# Fitting a nanobody to phosphopantetheine adenylyltransferase

This site on phosphopantetheine adenylyltransferase from Clostridia poses a mixed chemical problem. Two helices present nonpolar side chains among acidic and basic ones, beside a serine-rich tail. A binder has to cover the greasy patches while leaving nearby charges with water or a partner.

Target sequence: MKIAVYSGTFDPVTNGHLSVLERGARLFDHVYVAVARQNYKSNLFNTEERLILLEDAVRCMANVTVEAFDGLLVDFAKEKGAVGILRGLRVITDFEYEMQMASFNKYLCPSIDTVYLTAAPEFSFVSSSMIRNIAELNGDVSAFVPSGVAEALREKYGYSDASSTPSL

Starting nanobody: EVQLVESGGGLVQPGGSLRLSCAASGFTFGLHRMSWVRQAPGKGLEWVATISLFGKKTDYVDSVKGRFTISRDNAKKSLYLQMNSLRAEDTAVYYCAKLARDSNRVESRGQGTLVTVSS

Predicted structure:
């Protein structure tokens, strides 16, 4: 059984993240989407909200589990019996940083390798920070994020629909 | 399977208070706006209150403003209605309602909890 861990901040999860995850889920028997519980950074969504968004986004992926973790990613991966750490490659990827982290993680846990997967071409330019910037200005990001994420962004920035009487 | 289970109804005197709860399962609770709707004896369904995904926006039918407070706890997948200063005309079966993600349409309701306000 080949298990992988896909780590990230996911603030929020995007279709770029899902593209990488879908490819990873075809290569491994199970994938854990690992969200660091560590709080610092001016995250738009807190850990609980990011977990909710991720869980909704992956509902149709039977071999994918979303979990928060504390401490080192490699310790979480070892606890899950993982053989690989998945990372996405995009046009804006800081590959020098990625090589440094992969080397350090290999030193800490030699049985685990880092595997890089590309996002689909239509999502290679998508980042959470660009999505947050566009959504903050009330831009329409629905083509680049799961539908639950688009609504959550509008609420976070105060653009959700005015309260109106529901259709009964 | 979507489930919405209301509780907390009962008999109360005018001017009294009740707190309704709704336990939700089978869907991503935090990504749906939620409402309370009610049905008085012999009447149709009436909207009472709506709450946004993270609780930052709420809205109420005029007849309950200032008396009722809708709230939610996304970690517990629960919706609440605090009802104060109850009146006889608040007597109804109260339903927890899940709204469609992309509209104001009610997708699902629970079985309801009866609130009776009587001297």
């Amino acid at each position: 059984m080949k298990i992988a861990v896909y780590s990230g901040t996911f603030d929020p999860v995007t279709n770029g993240h899902l593209s990488v995850l879908e490819r990873g889920a075809r290569l491994f028997d199970h994938v854990y989407v690992a969200v660091a519980r560590q709080n610092y950074k001016s995250n738009l969504f807190n850990t609980e909200e990011r977990l909710i968004l991720l869980e909704d986004a992956v509902r149709c992926m039977a071999n994918v589990t979303v979990e928060a973790f504390d401490g080192l990613l490699v310790d979480f991966a070892k606890e899950k019996g993982a053989v690989g750490i998945l990372r996405g490659l995009r046009v804006i990827t800081d590959f020098e940083y990625e090589m440094q982290m992969a080397s350090f993680n290999k030193y800490l846990c030699p049985s685990i390798d880092t595997v890089y997967l590309t996002a689909a071409p239509e999502f290679s330019f998508v980042s959470s920070s660009m999505i947050r910037n566009i959504a903050e200005l009330n831009g329409d990001v629905s083509a680049f994020v799961p539908s639950g994420v688009a609504e959550a962004l509008r609420e976070k920035y105060g653009y959700s629909d005015a309260s109106s009487t529901p259709s009964l | 399977e979507v489930q919405l289970v209301e509780s907390g109804g009962g008999l109360v005197q005018p001017g009294g208070s009740l707190r309704l709860s709704c336990a939700a399962s089978g869907f991503t609770f935090g990504l749906h706006r939620m409402s309370w709707v009610r049905q008085a004896p012999g009447k149709g369904l009436e909207w009472v209150a709506t709450i946004s995904l993270f609780g930052k926006k709420t809205d109420y039918v005029d007849s309950v403003k200032g008396r009722f407070t809708i709230s939610r706890d996304n970690a517990k997948k629960s919706l609440y209605l605090q009802m104060n200063s109850l009146r006889a005309e608040d007597t109804a079966v109260y339903y927890c309602a899940k709204l469609a993600r992309d509209s104001n349409r009610v997708e699902s309701r629970g079985q309801g909890t009866l609130v009776t306000v009587s001297s």

Numbering runs sequentially along each chain, without an antibody scheme. Every structure and binding effect here is computed rather than measured. Each mutant is made from and compared with the reference, the best design so far.

## 1. Position 28

With T to F at position 28, in CDR1, computed binding goes down. Threonine hydrogen-bonds to target D56, whereas phenylalanine lies against target E55, D56 and R59 without that bond. A nonpolar ring probably suits this charged patch poorly. The start remains the reference.

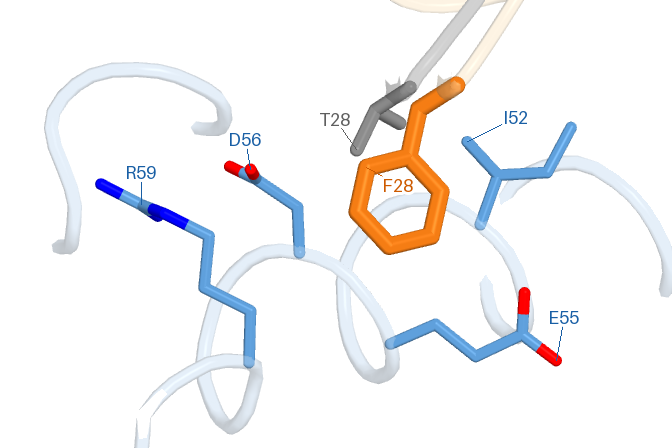
T to F at position 28, with the old side chain gray, the new one orange, and target I52, E55, D56 and R59 blue. In every panel, a dashed line is a polar contact in that particular model; a bond that most other predictions lack is treated as absent in the text.

## 2. Positions 30 and 35

Combining G to A at position 30 with S to Y at position 35 is expected to hurt. Both CDR1 residues make fuller contact, A30 with target I52 and Y35 with target P166, but binder V106 loses its backbone hydrogen bond to target S167. The added bulk may disturb the tail. Neither edit is kept.

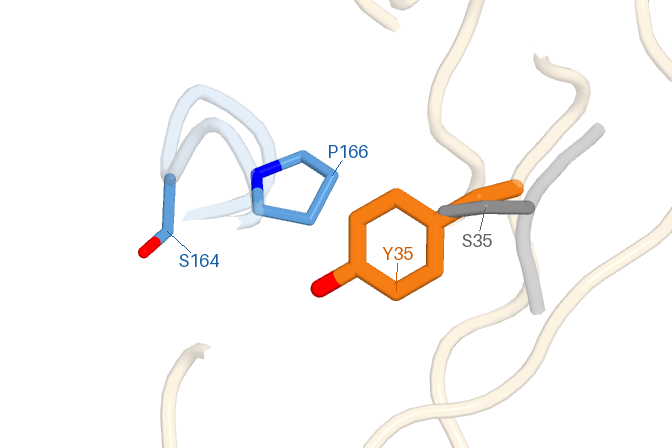
S to Y at position 35, beside target S164 and P166.

## 3. Positions 27 and 30

The mutant with F to H at position 27 and G to L at position 30 is predicted to bind more tightly. H27 reaches target R59, where phenylalanine had no lasting partner, and L30 covers target I52, which glycine only grazed. Binder R33 gains a salt bridge to target E151, although binder T28 leaves target D56. Either edit could be responsible, and both enter the reference.

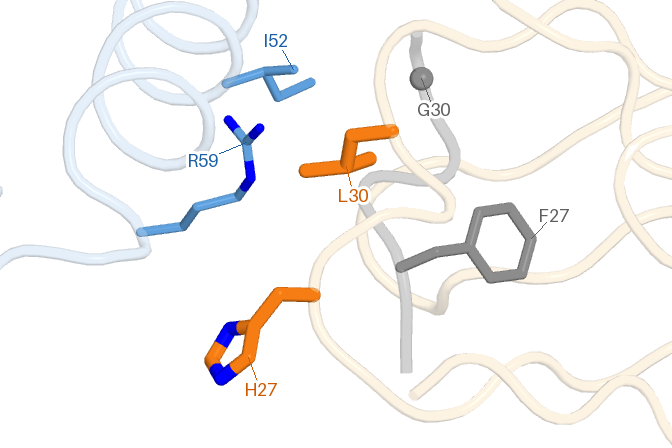
G to L at position 30 and F to H at position 27, with target I52 and R59.

## 4. Positions 101 and 102

R to H at position 101 and D to L at position 102, both in CDR3, lower computed binding. H101 still hydrogen-bonds to target S147, and L102 rests on target A150 and E151. However, the salt bridges from R101 to target D56 and from D102 to target R154 disappear, a plausible cost. The reference stands.

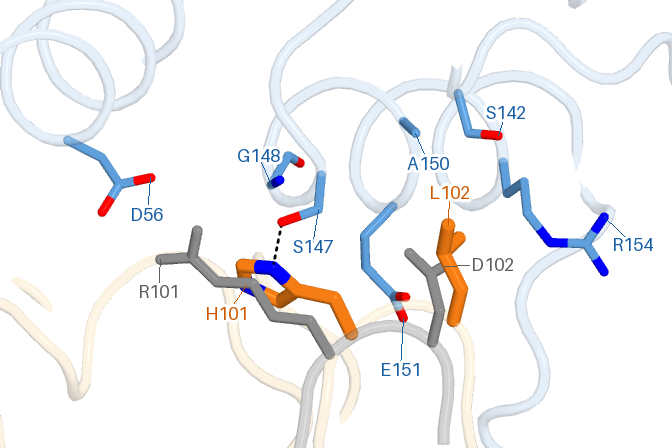
R to H at position 101 and D to L at position 102, near target D56, S147, E151 and R154.

## 5. Positions 54 and 104

With F to Y at position 54 and N to D at position 104, the nanobody is far less likely to bind, by the model. In the reference, F54 of CDR2 nestles among target F45, E49, A152 and E155, while N104 of CDR3 follows the target's tail. The mutant cannot be placed reliably, so contacts cannot explain the drop. Both edits are discarded.

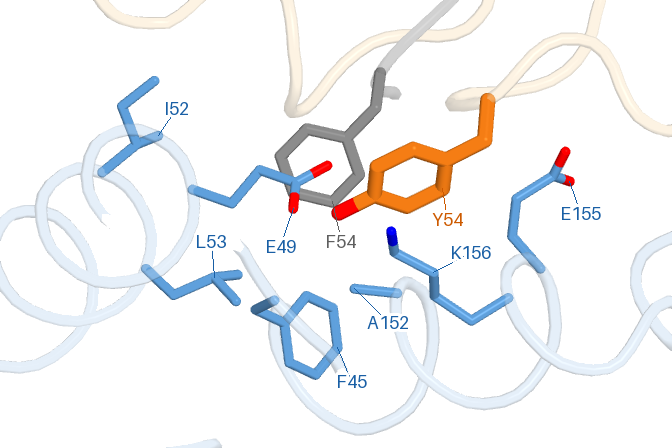
F to Y at position 54, with target F45, E49, A152 and E155.

## 6. Position 30

L to D at position 30 sends computed binding sharply down. Aspartate still touches target I52, but brings a negative charge close to target E55, and binder R33 loses its bridge to target E151. Repulsion and a poor match to isoleucine probably both contribute. Leucine stays.

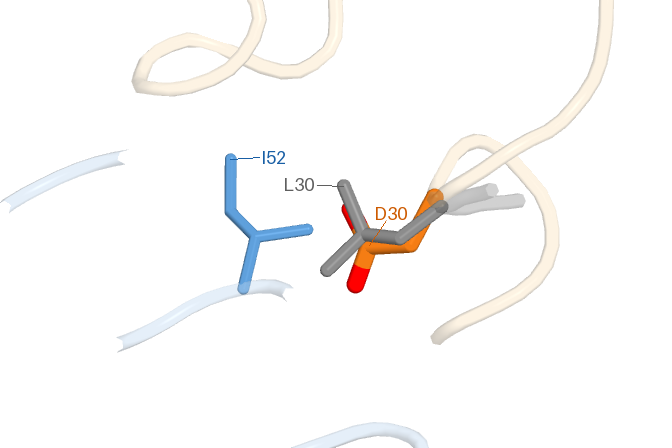
L to D at position 30, against target I52.

## 7. Positions 52 and 53

Together, S to H at position 52 and L to K at position 53 are expected to hurt greatly. These CDR2 positions lose their hydrogen bonds to target E155, along with leucine's packing on target A152. K53 forms a salt bridge with target E151, but binder R33 loses its own, suggesting little net gain in charge pairing. The pair is dropped.

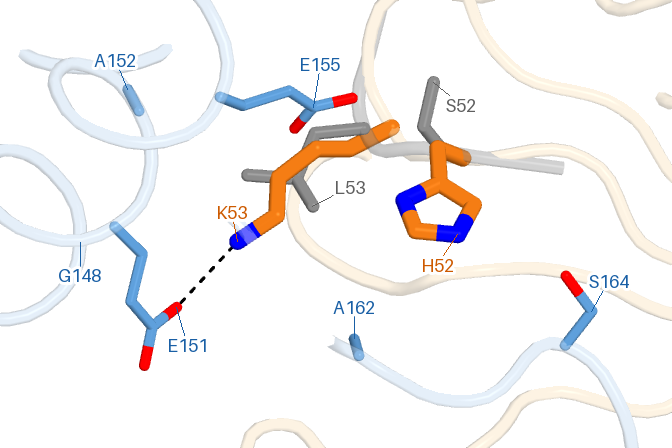
S to H at position 52 and L to K at position 53, near target E151, A152 and E155.

## 8. Positions 99 and 102

A mutant carrying L to T at position 99 and D to W at position 102 is predicted to bind much more weakly. In CDR3, the shorter T99 hardly reaches target P166, which leucine covered. W102 leans on target S147 and gives up the salt bridge to target R154. Either loss could matter, and the reference is unchanged.

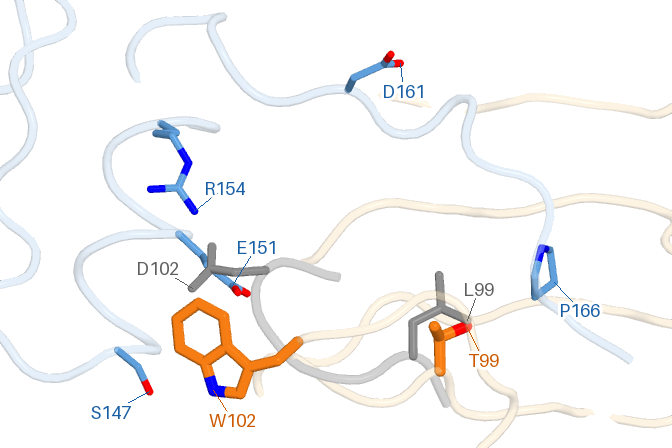
L to T at position 99 and D to W at position 102, with target S147, R154 and P166.

## 9. Positions 54 and 101

With F to Y at position 54 and R to K at position 101, computed binding falls steeply. Y54 hydrogen-bonds to target E49 but leaves target F45 and A152. K101 keeps the bridge to target D56 but lacks arginine's hydrogen bonds to target S147. The hydroxyl may draw the ring off its nonpolar partners, though tyrosine is not tested alone. Neither edit is retained.

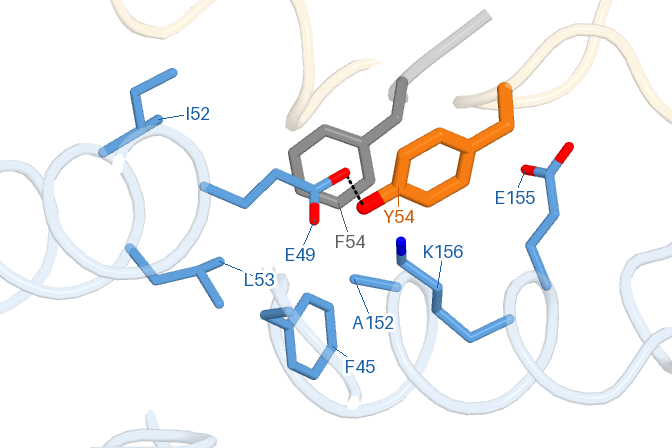
F to Y at position 54, among target F45, E49, A152 and K156.

## 10. Positions 56 and 106

K to W at position 56 plus V to F at position 106 makes binding far less likely, by the model. W56 in CDR2 lies on target E155 and K156 without the former hydrogen bonds. F106 in CDR3 presses more closely on target P166 through L168, while binder W47, T50 and D59 lose contacts with target S164. The added packing apparently cannot repay these losses, and the reference holds.

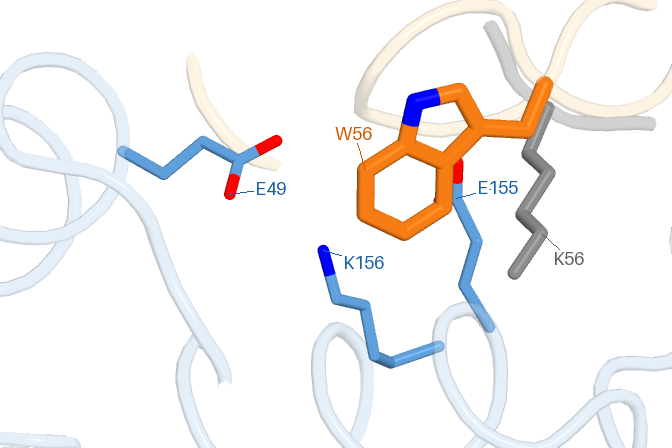
K to W at position 56, beside target E49, E155 and K156.

## 11. Positions 35 and 101

Pairing S to M at position 35 with R to L at position 101 is expected to hurt badly. S35 only brushed target P166, whereas R101 bonded to target D56 and S147 in ways a leucine side chain cannot. That loss is a possible cause, but the model finds no dependable pose to check. Both edits are set aside.

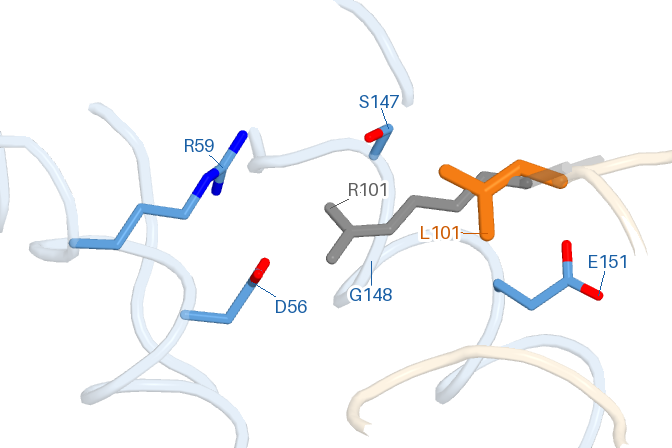
R to L at position 101, with target D56, R59 and S147.

## 12. Positions 57 and 102

With K to N at position 57 and D to E at position 102, computed binding goes up. N57 in CDR2 gives up lysine's hydrogen bond to target S160. E102 keeps the bridge to target R154 and adds a hydrogen bond to the backbone of target E151, while binder F54 gains contact with target L53. Glutamate's longer reach may help, though the edits are not separated. Both join the reference.

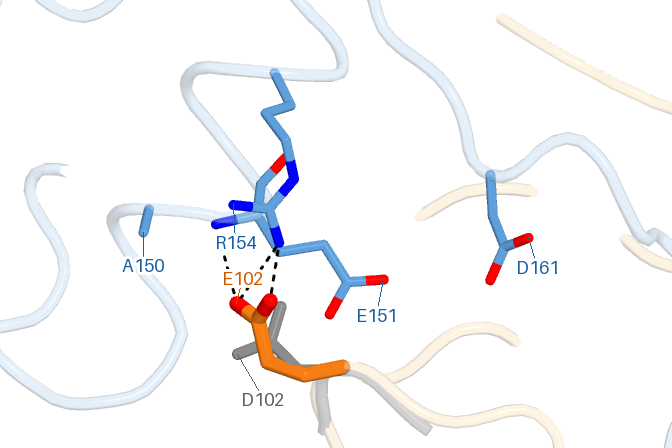
D to E at position 102, near target A150, E151 and R154.

## 13. Position 99

L to Y at position 99 leaves computed binding about the same. Tyrosine preserves the packing on target P166 and hydrogen-bonds to the backbone of target S164, while binder V37 parts from target L168. Gains and losses along the tail may cancel. The reference keeps leucine.

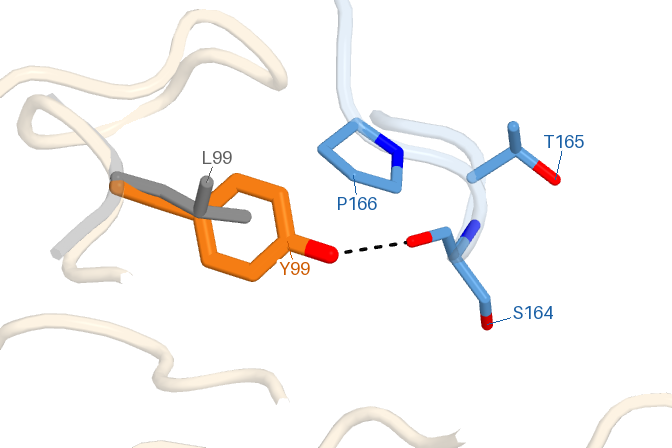
L to Y at position 99, alongside target S164, T165 and P166.

## 14. Position 27

H to F at position 27, a return to the starting residue, is expected to help. Contact with target R59 vanishes, but binder T28 regains its hydrogen bond to target D56 and binder F54 again meets target K156. Phenylalanine may act indirectly by shaping CDR1, which suggests that L30 supplied the gain in mutant 3. This mutant becomes the reference.

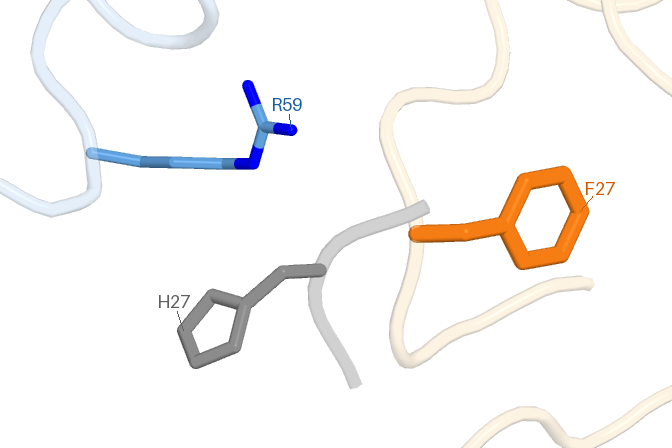
H to F at position 27, with target R59.

## 15. Position 54

After F to R at position 54, the nanobody is predicted to bind far more weakly. The ring sat between target F45, E49, A152, E155 and K156, and the mutant yields no trustworthy placement. A flexible, charged side chain presumably cannot replace that packing, even with acids nearby. Phenylalanine stays.

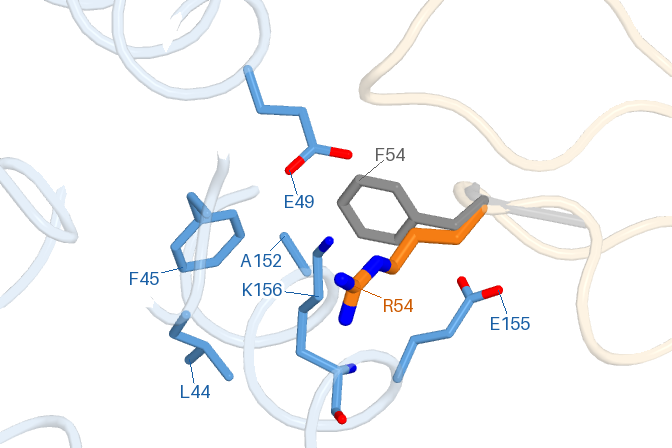
F to R at position 54, laid onto the earlier design's pose, with target F45, E49, A152 and E155.

## 16. Positions 52 and 102

S to G at position 52 with E to N at position 102 brings computed binding down. Glycine lacks the hydroxyl that bonded to target E155, and N102 loses glutamate's hydrogen bonds to the backbone of target G148, A150 and E151. Both losses plausibly contribute, and neither edit is carried forward.

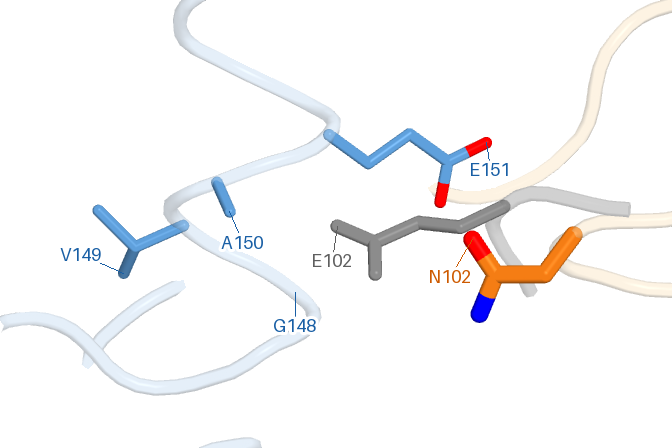
E to N at position 102, near target G148, A150 and E151.

## 17. Positions 28 and 104

T to K at position 28 and N to S at position 104 leave the nanobody much less likely to bind, by the model. K28 trades the hydrogen bond to target D56 for a salt bridge with target E55. S104 keeps the backbone pairing with target S167 but releases target T165 and P166. The new bridge seems insufficient compensation, and the reference stands.

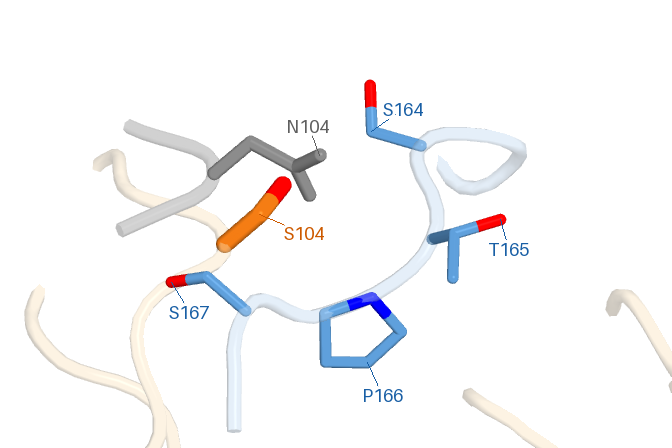
N to S at position 104, beside target T165, P166 and S167.

## 18. Positions 54 and 105

With F to W at position 54 and R to V at position 105, computed binding is essentially unchanged. Tryptophan keeps phenylalanine's partners, including target F45 and A152, and adds a hydrogen bond to target E49. Position 105 in CDR3 only skims target S167 with either residue. Preserved packing probably explains the tie, and the edits are not adopted.

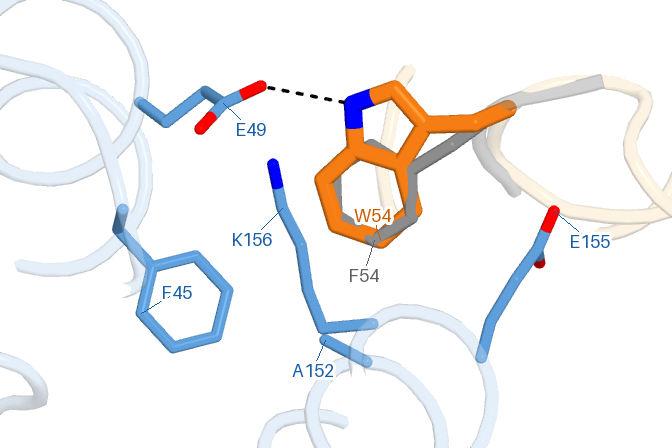
F to W at position 54, among target F45, E49, A152, E155 and K156.

## What this target wants from a binder

The best design is mutant 14, predicted to bind far more tightly than the start, from which it differs by L30, N57 and E102.

Final sequence: EVQLVESGGGLVQPGGSLRLSCAASGFTFLLHRMSWVRQAPGKGLEWVATISLFGKNTDYVDSVKGRFTISRDNAKKSLYLQMNSLRAEDTAVYYCAKLARESNRVESRGQGTLVTVSS

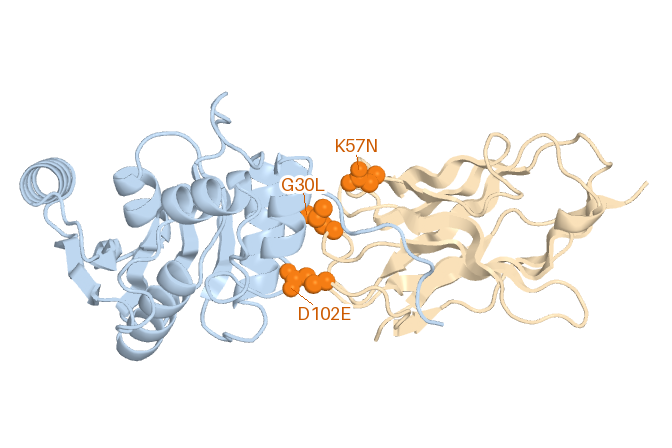
The final complex, with the target pale blue, the binder pale orange, and side chains that differ from the start as orange spheres.

The predictions favor nonpolar side chains over the helices' greasy patches: leucine at binder position 30 against target I52, and phenylalanine at 54 against target F45 and A152. Tryptophan appears tolerated at 54, whereas both paired mutants with tyrosine there fare poorly. Leucine or tyrosine at 99 covers target P166, and phenylalanine is preferred to histidine at 27 despite having no steady target contact.

Around this packing, the model favors well-placed polar groups: binder T28 for target D56, binder S52 for target E155, binder R101 for target D56 and S147, binder E102 for the backbone near target A150, and binder N104 along the tail. Apart from T28, these preferences rest on paired edits and are less certain.

The predictions argue against aspartate at 30, arginine at 54 and phenylalanine at 28. More broadly, they disfavor giving up established hydrogen bonds for extra bulk or a new salt bridge.